User: Which surface of the UPF0235 protein HQN60_08610 from Deefgea does this 85-residue minibinder cover?

Target: MAHNRWFTQNGTTLTLRLHVQASGKKTECIGYYGDALKIRVATPPVSHKMNVCLVTWLADQFGVRPQQVGLNSGENSQNKVFTITGSKVSPEKLNPA

Starting binder: MRLTRRERREIREILEIEFNMIWNAVQRRRRKGPNEDDEFADRIYEIVKSKESLRRYFLKKFEDDIDEELLDEKIDRFYRRLRSQ

Structure prediction before any mutation:
């Protein structure tokens, strides 16, 4: 069952609530964590690369440039909020099966 | 310099994205003012008030994995861009 609460949309701006964990392999959505989408991020367990990897991955997933992805909270936390501007891709496509 | 040519290229790419996030955060803060829902922008706005604060931010973030000459180059470029507004 999809948890639509992990994102909100205001016009062309999406606000995404993410719960992230480092992984050495592949970035993928793996479930939900409360009102957040749980994402395993393909990065070594060095935290300074986590947000860069997420910006790049989100830009790709939403068909936007990295400049259209903003980090709004949780820079040093597993619980992060990002915004995406100008995407036509529905965030529901990232919901785990 | 303790980094290989490949490692320097990788760090340059990472810093480009990091500085873009900071630039966008500063622009959001300038347009919208303080915003509880955008604590990153509020914090970054305080950090960029001086080159020294921004430099410390990156040195703490990257610890020993940074090319300081490249970082200083990016910092100088960032402030030149700010001044041109």
């Amino acid at each position: 069952m999809a948890h639509n609460r992990w994102f909100t949309q205001n016009g062309t701006t999406l606000t995404l609530r993410l719960h992230v964990q480092a992984s050495g392999k592949k970035t993928e959505c793996i479930g939900y964590y409360g009102d957040a989408l749980k994402i395993r991020v393909a990065t070594p367990p060095v935290s300074h690369k986590m947000n860069v990897c997420l910006v790049t991955w989100l830009a790709d997933q939403f068909g936007v440039r990295p400049q259209q992805v903003g980090l709004n909270s949780g820079e040093n936390s597993q619980n992060k909020v990002f915004t995406i501007t100008g995407s036509k891709v529905s965030p529901e496509k990232l919901n785990p099966a | 310099m303790r980094l290989t040519r490949r490692e320097r290229r990788e760090i340059r790419e990472i810093l480009e994205i990091e500085f873009n996030m900071i630039w966008n955060a500063v622009q959001r803060r300038r347009r919208k003012g303080p915003n509880e829902d955008d604590e990153f922008a509020d914090r970054i706005y305080e950090i960029v008030k001086s080159k020294e604060s921004l430099r410390r931010y990156f040195l703490k973030k990257f610890e020993d994995d940074i090319d300081e000459e490249l970082l200083d180059e990016k910092i100088d470029r960032f402030y030149r861009r700010l001044r041109s507004q």

Advisor: It covers the target's helical stretch from His48 to Thr56, then Pro66 and Gln67, a strand from Val69 to Ser73, and the loop at Gly74 and Glu75. All structures and binding effects here come from computation, not measurement.

User: Which way does affinity move with F40T?

Advisor: Sharply downward, in the prediction. Binder Phe40, in helix 2, rests against target Leu71, Asn72 and Glu75 and pairs backbones with Asn72. With threonine, no reliable complex emerges, perhaps because it is too small to cover that patch.

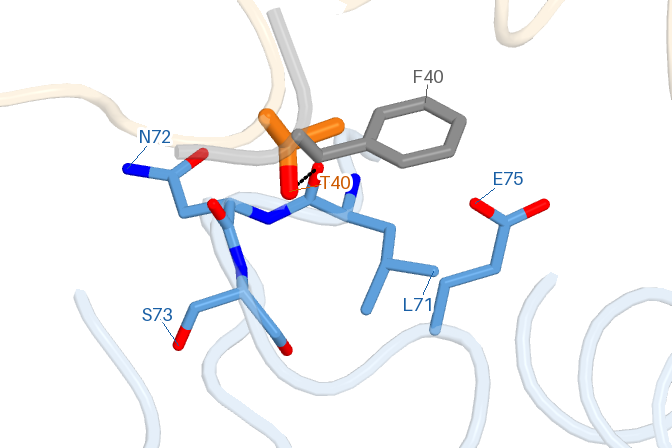
F40T beside target Leu71, Asn72, Ser73 and Glu75, with the old side chain gray, the new one orange and target residues blue. In every panel, a dashed line is a polar contact in that particular model; some don't hold up in repeat predictions, and the text doesn't count them.

User: What is the expected effect of D38P, E39K and F40M?

Advisor: Much weaker predicted binding, with no dependable placement. All three original binder residues hydrogen-bond to target Asn72, Glu39 and Phe40 through their backbones. The combination may disturb that pairing, but no mutation can be singled out.

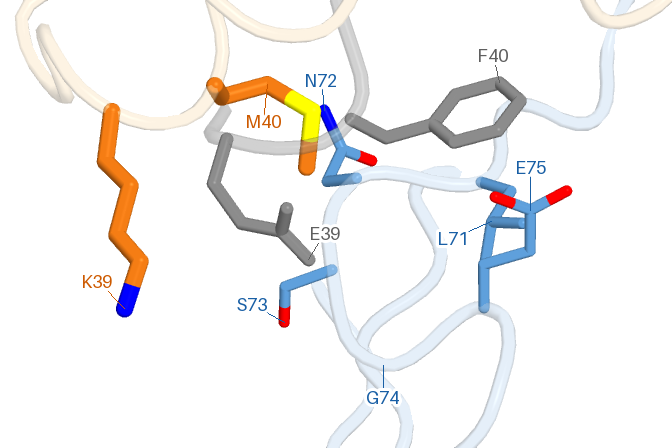
F40M and E39K overlaid on the earlier pose, near target Leu71 to Glu75.

User: Is binding worse or better with I14E?

Advisor: Far better, as modelled. In binder helix 1, Ile14 only leans on target Lys49. Glutamate forms a salt bridge with it and touches Val52, so complementary charge may help, although binder Glu10 loses its own bridge to Lys49. This becomes the current lead.

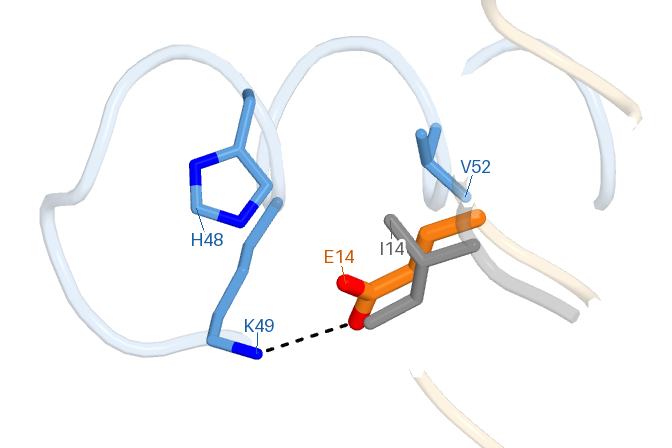
I14E with target His48, Lys49 and Val52.

User: Verdict on E18L?

Advisor: Strongly beneficial in the prediction. Binder Glu18, in helix 1, puts a charge against the nonpolar target Val52. Leucine keeps that contact and adds His48, probably a better match for a greasy surface. The current lead takes on this mutation.

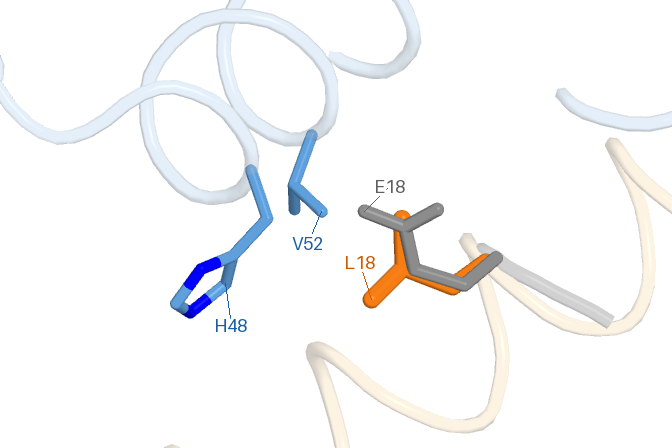
E18L with target His48 and Val52.

User: Do I17L, E39Y and F62Y leave affinity intact?

Advisor: No, predicted affinity drops steeply, and the binder finds no convincing position. In the current lead, Ile17 sits on target Val52, Val55 and Pro66, Glu39 runs along Asn72 to Gly74, and Phe62 meets His48. With three sites altered, the cause is unclear.

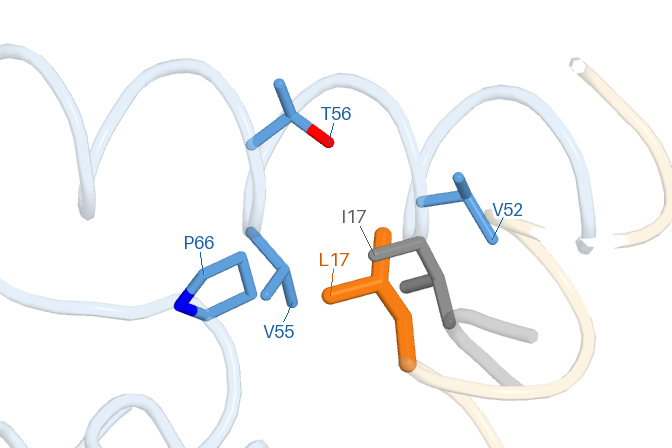
I17L with target Val52, Val55, Thr56 and Pro66.

User: Do E13F, N20G and K61M disrupt association?

Advisor: No, association is predicted to improve. In binder helix 1, Phe13 reaches target Val52 and Thr56 where glutamate had no lasting contact, while Gly20 gives up a faint touch on Gln67. In helix 3, Met61 lies against His48, replacing lysine's hydrogen bond there and its salt bridge to Glu75. Extra nonpolar packing may explain the gain, but credit belongs to the set, and all three join the current lead.

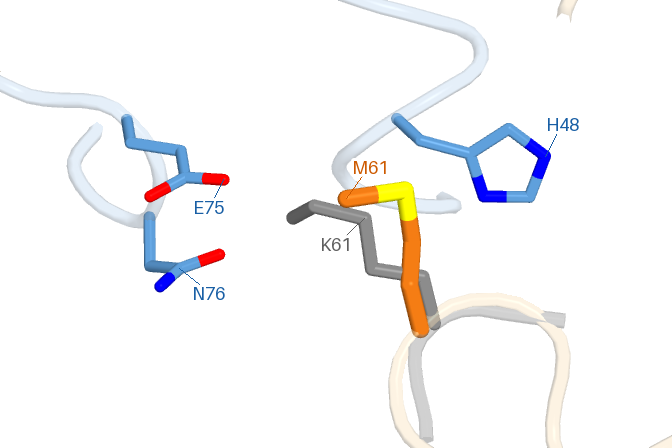
K61M with target His48, Glu75 and Asn76.

User: Where does affinity go with F62Y alone?

Advisor: Its predicted value stays about level, so the current lead stands. Either ring in binder helix 3 contacts target His48. This suggests the earlier triple's loss involves I17L or E39Y.

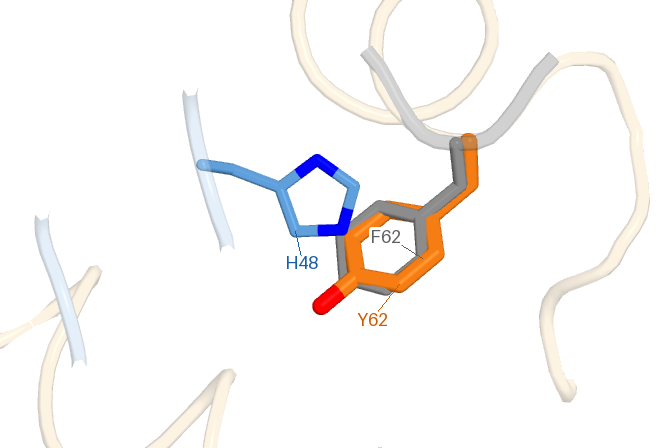
F62Y with target His48.

User: What should I expect from I11L, E14I and S84A?

Advisor: Little predicted effect, and none is kept. Binder positions 11 and 84 make no lasting target contact. Ile14 gives up glutamate's hydrogen bond to target His48 and salt bridge to Lys49. The contacts don't explain why this costs so little, so glutamate's earlier advantage may depend on context.

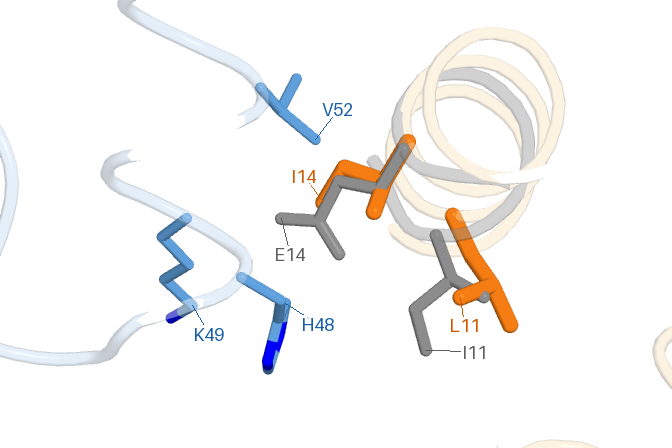
E14I and I11L with target His48, Lys49 and Val52.

User: Worse or better with D38E, F40A and Y57R?

Advisor: Far worse, by prediction. Binder Arg57 trades tyrosine's hydrogen bond to target Glu75 for a salt bridge, but Glu38 and Ala40 lose touch with the target. The binder shifts, and its Glu39 no longer pairs with Asn72. The new bridge apparently cannot make up for releasing the strand.

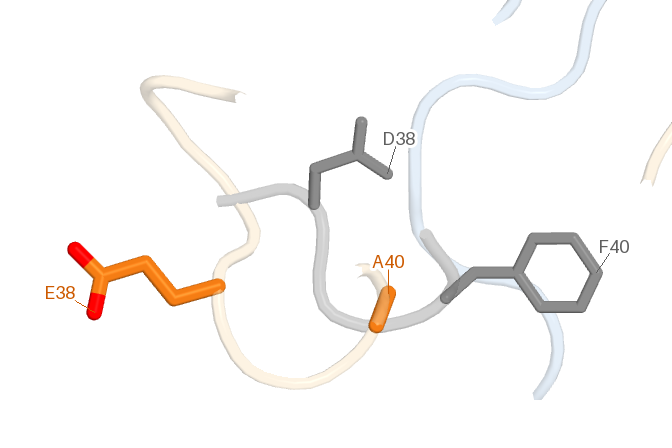
F40A and D38E, with the old binder overlaid on the new pose.

User: And the verdict on F40Y?

Advisor: Neutral in the model, and not adopted. Binder Tyr40 keeps the packing against target Leu71, Asn72 and Glu75, along with the backbone pairing. Set beside threonine, this suggests the aromatic ring matters.

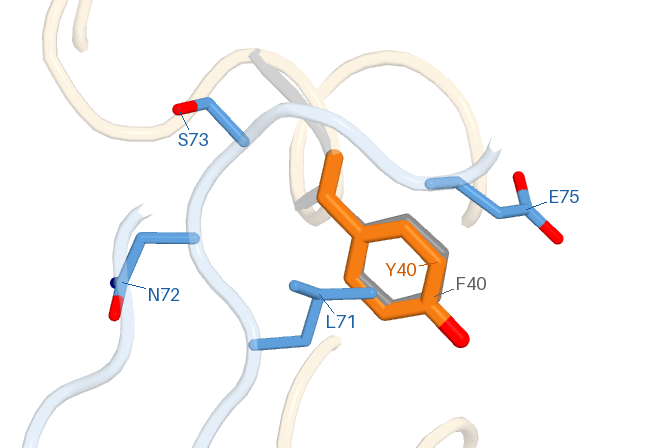
F40Y with target Leu71, Asn72, Ser73 and Glu75.

User: Does affinity survive I17M?

Advisor: No, computed affinity falls heavily. Binder Ile17 nestles among target Val52, Val55, Thr56 and Pro66, whereas methionine retains only Pro66. The binder moves, pulling its Phe13 off Val52 and Thr56 and its Leu18 off His48. Isoleucine's compact, branched shape seems to seat helix 1.

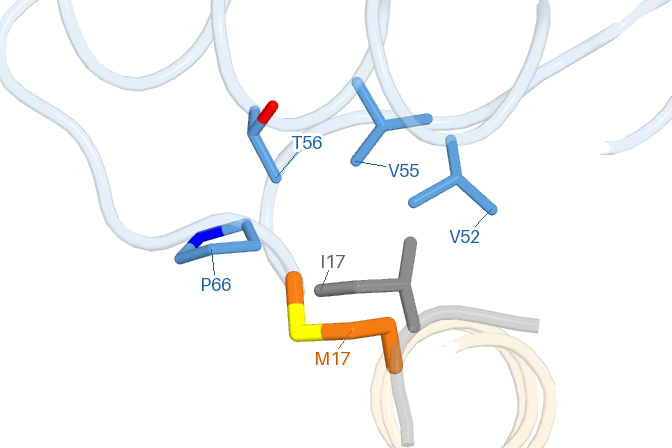
I17M with target Val52, Val55, Thr56 and Pro66.

User: Does L18Y disrupt association?

Advisor: No, predicted association is essentially unaffected, and leucine stays. Binder Tyr18 still covers target His48 and Val52 and adds hydrogen bonds to Asn51 and Glu75. These may merely replace bonds to water, leaving uncharged packing as the likely requirement.

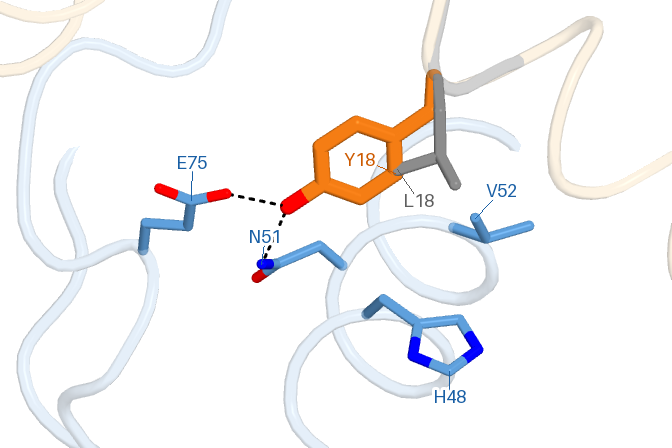
L18Y with target His48, Asn51, Val52 and Glu75.

User: In which direction do F13Y, D38E and F40D take affinity?

Advisor: Far downward, as computed. Binder Tyr13 only grazes target Val52 and Thr56, Glu38 lets go of Asn72, and Asp40 touches Asn72 without the backbone pairing. The binder is displaced. Losing the ring at 40 fits the earlier results, though its share is not isolated.

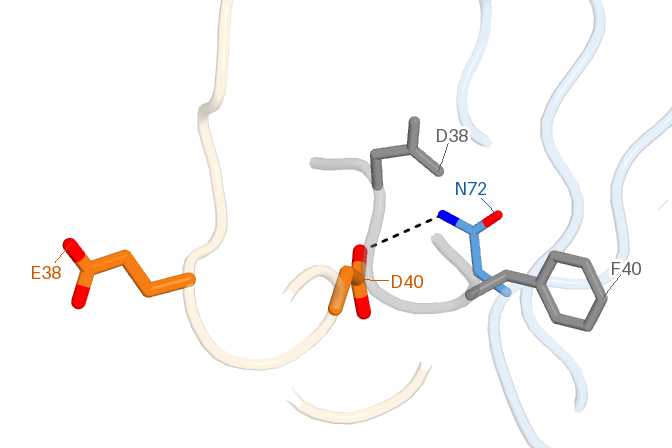
F40D and D38E near target Asn72, with the old binder overlaid on the new pose.

User: What effect is expected from M21Y?

Advisor: Practically none on predicted binding, so methionine remains. Both side chains reach from binder helix 1 to target Asn51, Val55 and Leu71. There appears to be room for a ring, but no reward.

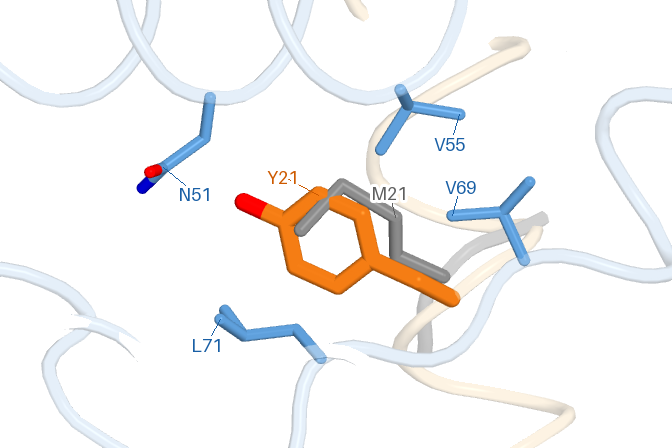
M21Y with target Asn51, Val55, Val69 and Leu71.

User: Is binding worse or better with E10D, I17W and E39Q?

Advisor: Much worse in the prediction, with no trustworthy arrangement. The mutations shorten the binder's Glu10, which bridges to target Lys49, enlarge Ile17 beside Val52 and Val55, and neutralize Glu39 beside Ser73. Crowding by tryptophan is plausible but not tested alone.

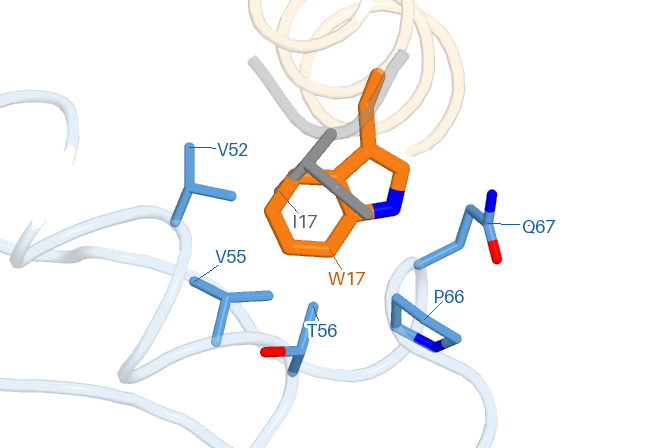
I17W with target Val52, Val55, Thr56, Pro66 and Gln67.

User: Your verdict on N24R?

Advisor: Predicted to be neutral, leaving the current lead unchanged. Binder Asn24, in helix 1, hydrogen-bonds to the backbone of target Gln67. Arginine also reaches the backbones of Pro66 and Val69, but immobilizing its long side chain may cancel the benefit.

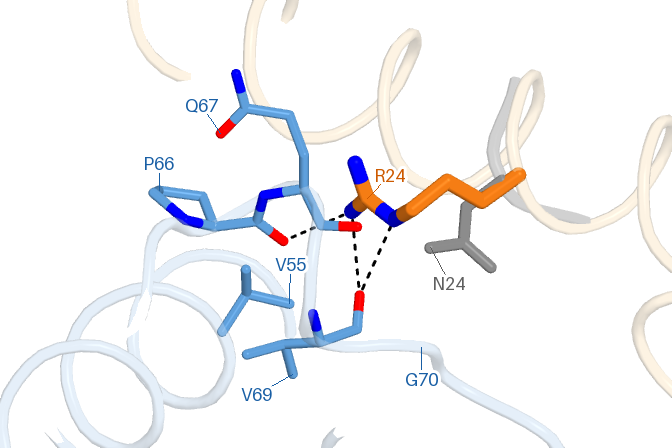
N24R with target Val55, Pro66, Gln67, Val69 and Gly70.

User: Is affinity intact after R43Y?

Advisor: No, modelled affinity drops sharply. Binder Arg43, in helix 2, forms a salt bridge with target Glu75. Tyrosine instead lands on Val52, Val55, Thr56 and Pro66, and binder Glu39 loses its pairing with Asn72. The bridge probably helps orient the binder.

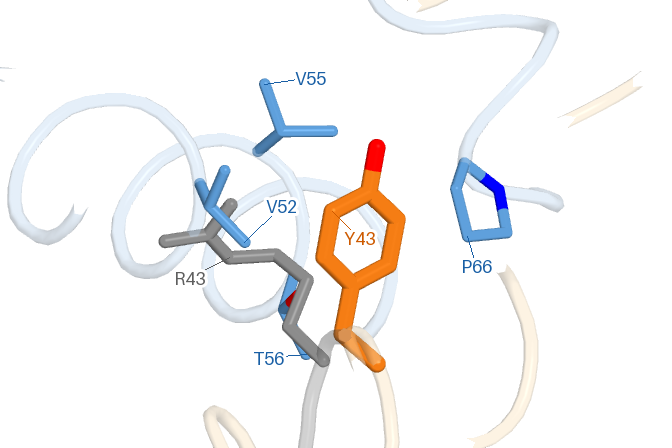
R43Y near target Val52, Val55, Thr56 and Pro66, with the old binder overlaid on the new pose.

User: Does D38N disrupt association?

Advisor: Yes, severely in the prediction, leaving no credible docking. Asp38, in the binder's loop, hydrogen-bonds to target Asn72 and lies against it. Asparagine is similar in size, so the charge or hydrogen-bonding pattern may matter, though the contacts cannot say which.

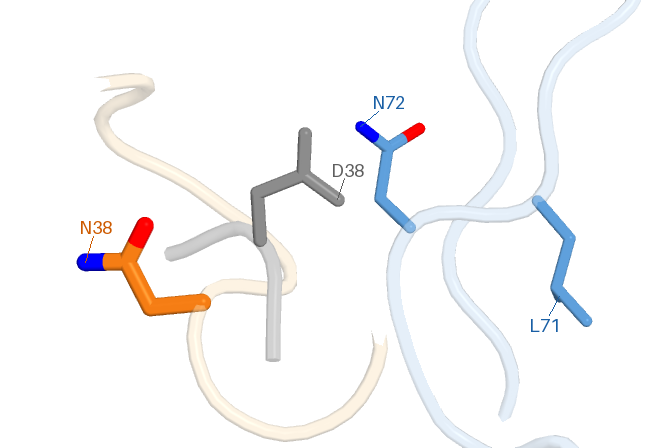
D38N overlaid on the earlier pose, near target Leu71 and Asn72.

User: Which design is best overall, and what does this target want?

Advisor: The best carries E13F, I14E, E18L, N20G and K61M. It has a confidently modelled interface and is predicted to bind far better than the start.

Final binder: MRLTRRERREIRFELEILFGMIWNAVQRRRRKGPNEDDEFADRIYEIVKSKESLRRYFLKMFEDDIDEELLDEKIDRFYRRLRSQ

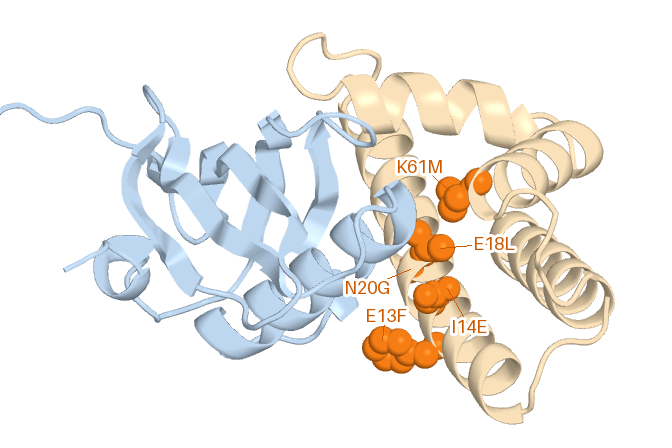
The final complex, with the target pale blue, the binder pale orange and side chains that differ from the start as orange spheres.

The predictions favor nonpolar cover around target His48, Val52, Val55 and Thr56: isoleucine at binder position 17, leucine or tyrosine at 18, and methionine or tyrosine at 21. Phe13 and Met61 are supported only as a set with Gly20. Glutamate at 14 suits target Lys49, though its advantage is less certain in the final setting.

Along the target's strand and loop, they favor binder Asp38, backbone pairing from 39 and 40 to Asn72, an aromatic ring at 40, and Arg43 facing Glu75. They disfavor methionine at 17, glutamate at 18, small residues at 40, and even a conservative change at 38. Extra hydrogen bonds from 18 or 24 bring no predicted gain.